# Binding around an exposed phenylalanine on a radical SAM protein

A phenylalanine juts from the start of a helix in our target, a radical SAM core domain-containing protein from Gelria sp. Kuro-4. Beside that helix lies an open strand edge.

Target sequence: MTLSGGEPLMQPSFALELLKAARSEGLHTALETSGYGSWKHLERMARYLDLVLLDIKHMDSTEHQLLTGKGNEVVLENARRLAEVGLEVVLRLPVIPTMNDSKENLTALGAFAQSLGIKRIDILPFHQLGESKYARLGKRYRLKGKAALEKKQVLPAKQLLSNFVPEVTIGGA

The 72-residue starting minibinder: MDTILKAALPPGMEISMTERSFERIARHLLKRYRRRKKSKDISPEDLDNLRHIEMFIDQFERLLRQRKRRRQ

Modelled complex:
Amino acid sequence: MTLSGGEPLMQPSFALELLKAARSEGLHTALETSGYGSWKHLERMARYLDLVLLDIKHMDSTEHQLLTGKGNEVVLENARRLAEVGLEVVLRLPVIPTMNDSKENLTALGAFAQSLGIKRIDILPFHQLGESKYARLGKRYRLKGKAALEKKQVLPAKQLLSNFVPEVTIGGA
Amino acid sequence: MDTILKAALPPGMEISMTERSFERIARHLLKRYRRRKKSKDISPEDLDNLRHIEMFIDQFERLLRQRKRRRQ
């Protein structure tokens, strides 16, 4: 069972009830999240999770604010705490062309993952995220009509991140 | 091979699981919350969870009925 969508941390009580039920039925449990939320809620959920897929849109807090409306400090601290409690964490980079795919950001992301003992980073190309998610971001940055990111455009990111963690995927899975 | 079902729940959760897994979870949740619904001291949090559970079950039952009709 995977909880995702907008943000499961916005419904923490119901999310917890679903995770408890799935765990008691012997199901594998995963959470896809921005990581922006209370550690108290995330800590309670972590007891019933096998995996967290954590989106980090930028390692620079100001750039993260520009992309999401929020700094990254809460997200990075929650990532650290999830790793400290021994939960499997996969970092996800939803690529937004020209905005978070710099060599500097990729290096910072890789170093952060490595420092936490995280073993996998998923690169999600623009096409993989679906147009509805990018339409919200694209209205401000005029991403409408932009071609889907080709696999060759993210291969340098995969190669760079592979220096920091043993597994880097394109598209996840 | 079990198909993965996806249901969107207002105001912003998506849930992915197999049909078999969904039936097991739905049965579990209904059994638990029927007992709580009869409690004299049901909390506002429990009432909200019950509402979400009912929406969750309704959404997936609709998806399962739609799949059955497409097979016919």

The complexes here are computer models, and every binding outcome is a prediction drawn from them.

That phenylalanine is the target's F14. The binder's second strand pairs with the target's T2, S4 and G6, while its two helices cover the target helix from S13 to E25. All changes are made to the binder.

## The hydrophobic core

What happens with I15Q/L29I/F56W, spread over the pairing strand and both helices? Predicted affinity decreases sharply. Originally, I15 touches the target's M1, L3 and L18, L29 meets its A21, and F56 its L18. The variant cannot be placed reliably, so its contacts are unknown. A polar glutamine among greasy side chains is a plausible culprit, as is crowding by tryptophan.

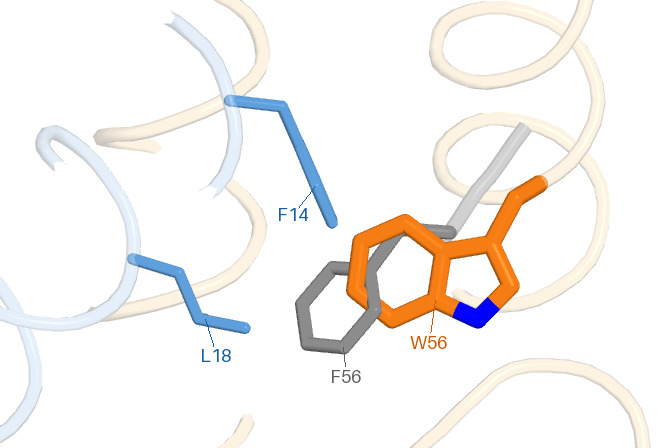
F56W near the target's F14 and L18, with the old side chain gray, the new one orange and target residues blue. These views use one predicted model apiece and draw its polar contacts as dashes; only those that persist from model to model count as bonds in the text.

## The strand edge and its surroundings

How does E14V/E45K/N49R fare? It ranks about level with the start. Valine keeps the backbone hydrogen bond to the target's S4 and adds contact with its G5. On the second helix, both changed positions give up hydrogen bonds to the target's S13, so gains and losses may cancel.

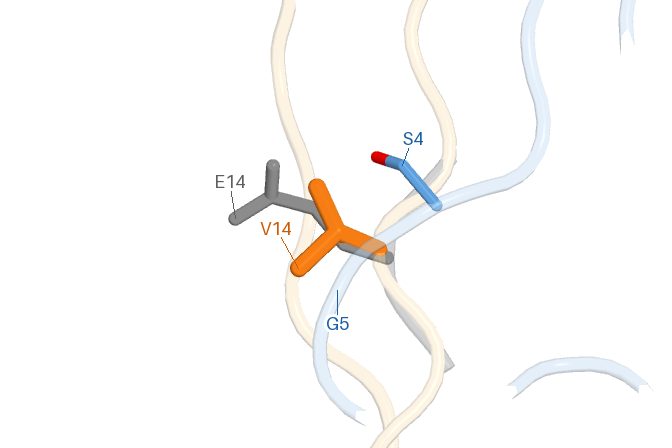
E14V beside the target's S4 and G5.

And E14K/N49E? This pair is predicted to bind much worse. Lysine also pairs with the target's S4 and touches G5. But E49 loses asparagine's hydrogen bonds to the target's S13 and F14 backbone, and sits near its E17, where like charges probably repel.

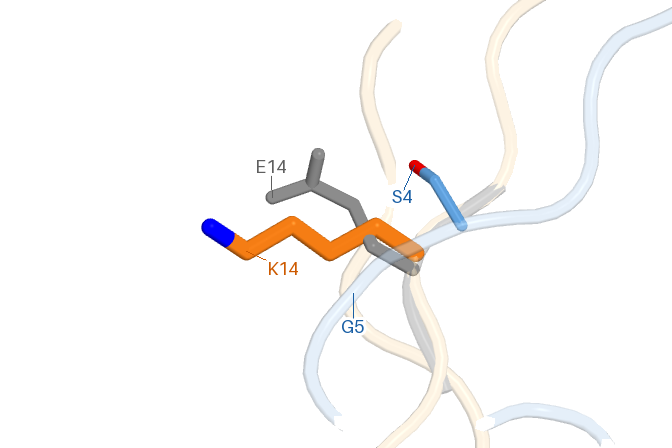
E14K with the target's S4 and G5.

What does E14D/E45R do? It ranks lower than the start. Aspartate keeps the pairing and reaches the target's G5, though it generally suits strands poorly. R45 lands near the target's R44, another positive charge, and neither it nor the binder's N49 now hydrogen-bonds to the target's S13. Either change could be responsible.

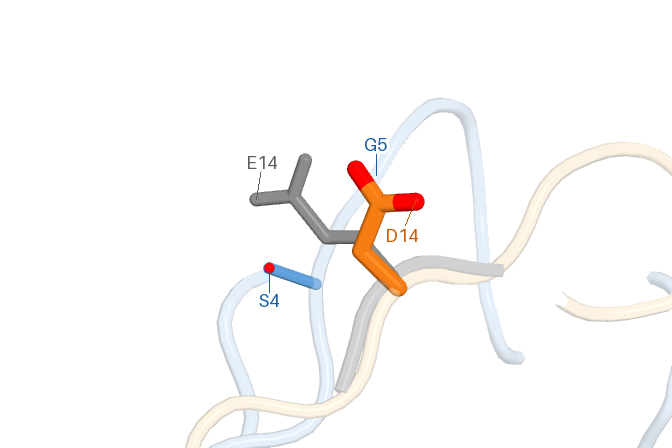
E14D next to the target's S4 and G5.

What about two smaller side chains, E14A/F56V? Predicted affinity decreases. Alanine keeps only the backbone bond to the target's S4. V56 touches the target's F14 instead of L18, probably leaving hydrophobic space unfilled, and the binder's H52 loses its bond to the target's Q11.

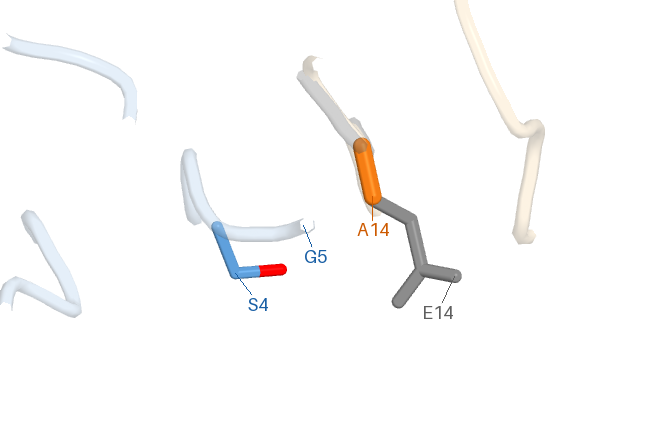
E14A alongside the target's S4 and G5.

How does L9Y/M17Y/R36H compare, with changes in both strands and the first helix? It ranks far worse. Y9 only grazes the target's F14, which leucine rested against. Y17 loses methionine's contact with the target's M1, and H36 gives up arginine's salt bridge to its E17. All three losses could contribute.

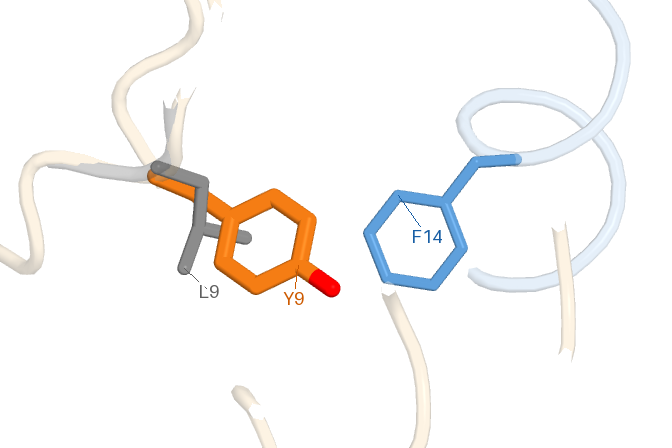
L9Y near the target's F14.

What does E14V do alone? Predicted affinity increases, making this the best design so far. Valine again pairs with the target's S4 and touches G5, while the binder's I15 gains contact with the target's F14. Lysine and aspartate also reached G5, so valine's advantage may be its branched, strand-favoring shape. The helix changes in the second trial apparently masked this gain.

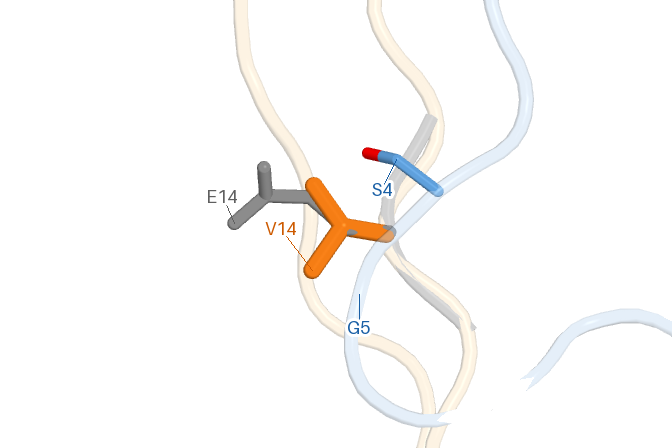
E14V on its own, with the target's S4 and G5.

With V14 in place, what comes of S16T/H52S? The design ranks higher, and both changes stay. Threonine keeps the backbone bond to the target's T2 and, like valine, favors strands. S52 still touches the target's F14 but loses histidine's hydrogen bond to Q11. The contacts alone do not explain the gain.

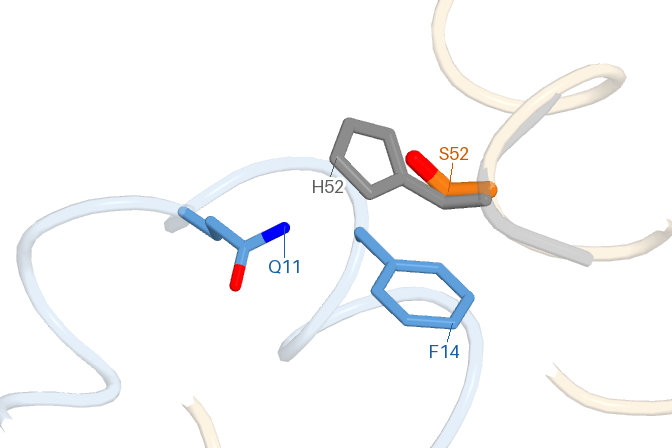
H52S beside the target's Q11 and F14.

## The helix face and the loop beside it

Next, how does I25V/H28W/I53T perform? It is predicted to bind better and becomes the best design so far. Tryptophan trades histidine's hydrogen bond to the target's S24 for broad contact with K20, A21 and S24. V25 keeps the target's A21 and A22 but lets go of L27, and T53 only brushes its F14. Elsewhere, the binder's M13 gains a backbone hydrogen bond to the target's Q11. The large ring may drive the gain, but this trial does not isolate it.

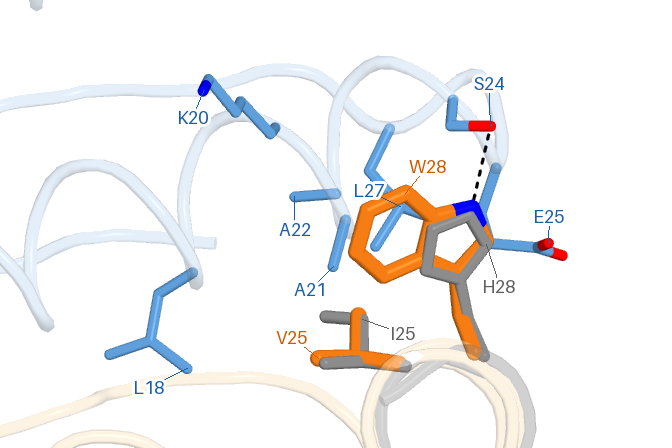
I25V and H28W along the target's K20, A21, A22, S24 and L27.

Does P11S/W28R/Y33F shift the prediction? The ranking barely moves, so the changes are left behind. R28 loses contact with the target's K20 but forms a salt bridge with its E25. F33 leans on the target's E17 without tyrosine's hydrogen bond. In the loop, S11 hydrogen-bonds to the target's Q11, while the binder's P10 and M13 stop doing so. These trades seem to balance.

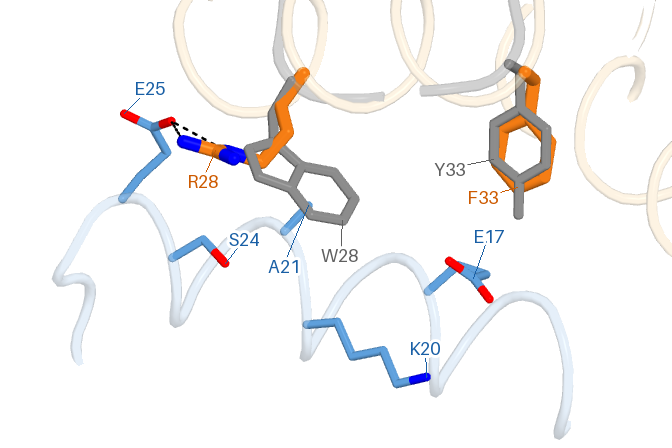
W28R and Y33F facing the target's E17, K20, A21, S24 and E25.

What about P11S/M13L, in the loop and pairing strand? Predicted affinity is essentially unchanged. Serine touches the target's Q11, as proline did. Methionine reached the target's L3, P8, Q11 and A15, whereas leucine meets only P8. The contacts do not reveal why this costs so little.

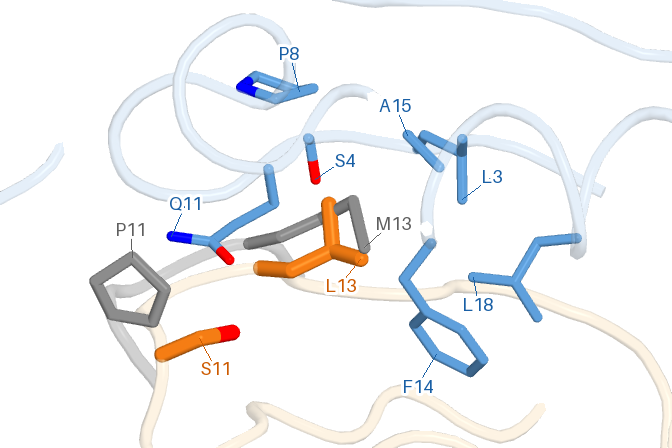
M13L and P11S near the target's L3, P8, Q11 and A15.

How does L29I/R32M fare on the first helix? It ranks far below the best design so far. Leucine lay against the target's E17 and A21, but isoleucine merely skims its L18. M32 touches the target's F14, E17 and L18, yet arginine's salt bridge to E17 is gone, as is the hydrogen bond from the binder's Y33. Leaving that acid without these partners may be costly, and isoleucine may fit the helix poorly.

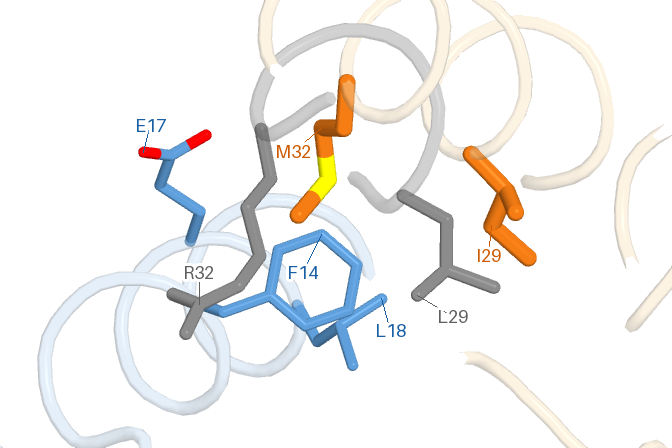
R32M and L29I near the target's F14, E17 and L18, with the old binder laid onto the new pose.

And P11S by itself? It ranks about the same and is not kept. Serine takes over proline's contact with the target's Q11, while the backbone bonds from the binder's P10 and M13 to that residue disappear. Those bonds appear dispensable.

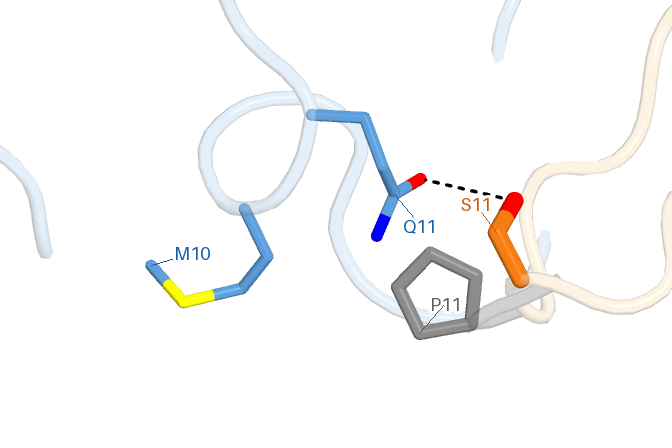
P11S beside the target's M10 and Q11.

What follows from R24I/L29F/Y33F, all on the first helix? Predicted affinity decreases steeply. I24 still touches the target's E25 but loses arginine's salt bridge and hydrogen bond. F29 moves off the target's A21 toward F14 and L18, and F33 no longer holds its E17. Lost polar pairing and a misfit at position 29 are both plausible causes.

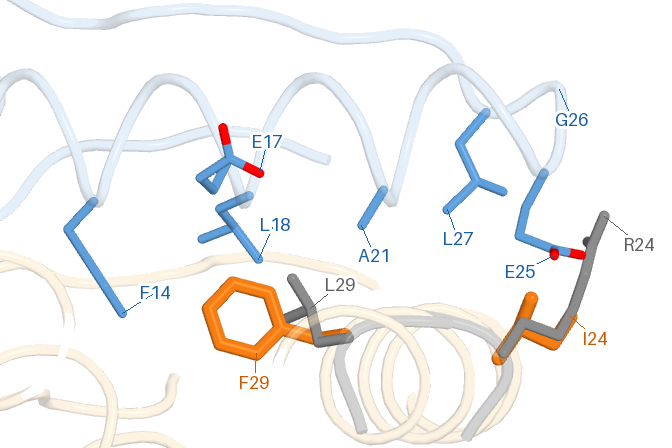
L29F and R24I with the target's F14, E17, L18, A21 and E25.

How does S21E/V25I compare? It is predicted to bind about as well, and is not adopted. E21 keeps serine's contact with the target's L27 and adds a hydrogen bond to its M1 backbone. Isoleucine extends position 25's reach to the target's M1 and L27. The extra contacts bring no evident benefit.

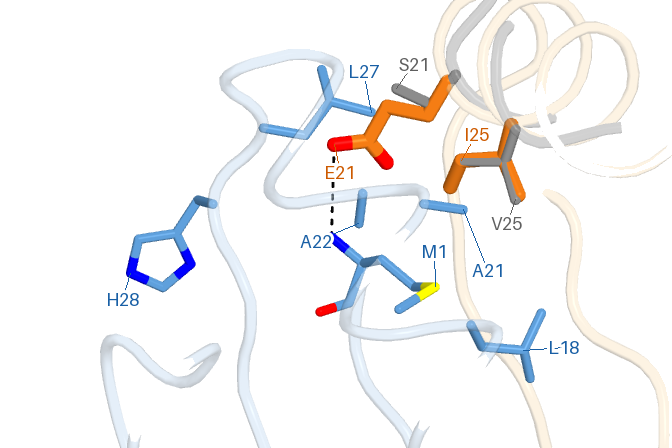
V25I and S21E near the target's M1, A21, A22 and L27.

## The whole interface

The best design overall carries E14V/S16T/I25V/H28W/H52S/I53T and ranks far higher than the start, with a confidently modelled interface.

Final sequence: MDTILKAALPPGMVITMTERSFERVARWLLKRYRRRKKSKDISPEDLDNLRSTEMFIDQFERLLRQRKRRRQ

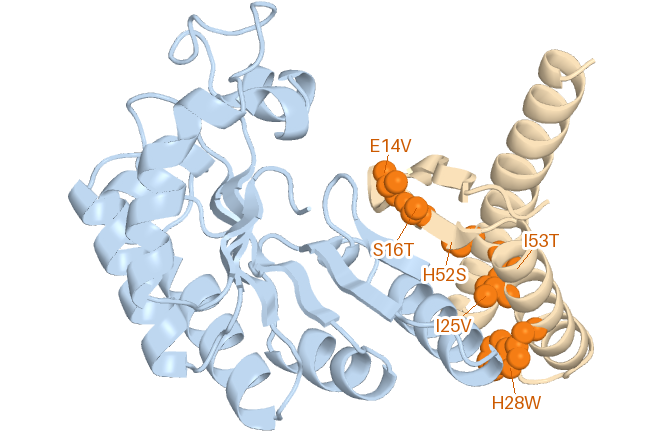
The final complex, with the target pale blue, the binder pale orange and side chains that differ from the start as orange spheres.

What does this target want? The predictions favor backbone pairing with its T2, S4 and G6, using strand-friendly side chains at binder positions 14 and 16. Valine at 14 is the only gain shown in isolation; most other preferences are inferred from combined changes.

Around the target's M1, F14, L18 and A21, they favor the binder's hydrophobic L9, I15, M17, L29 and F56. Every variant that replaces one of these ranks worse. Tryptophan or arginine can serve at binder position 28, a small serine fits at 52, and positions 11, 13, 21 and 25 allow some variation.

At the rim, the predictions favor keeping the binder's R24 against the target's E25, its R32 and Y33 against the target's E17, and its E45 and N49 by the target's S13. They disfavor stripping those glutamates of their partners, or placing an acid beside the target's E17 or a positive charge beside its R44.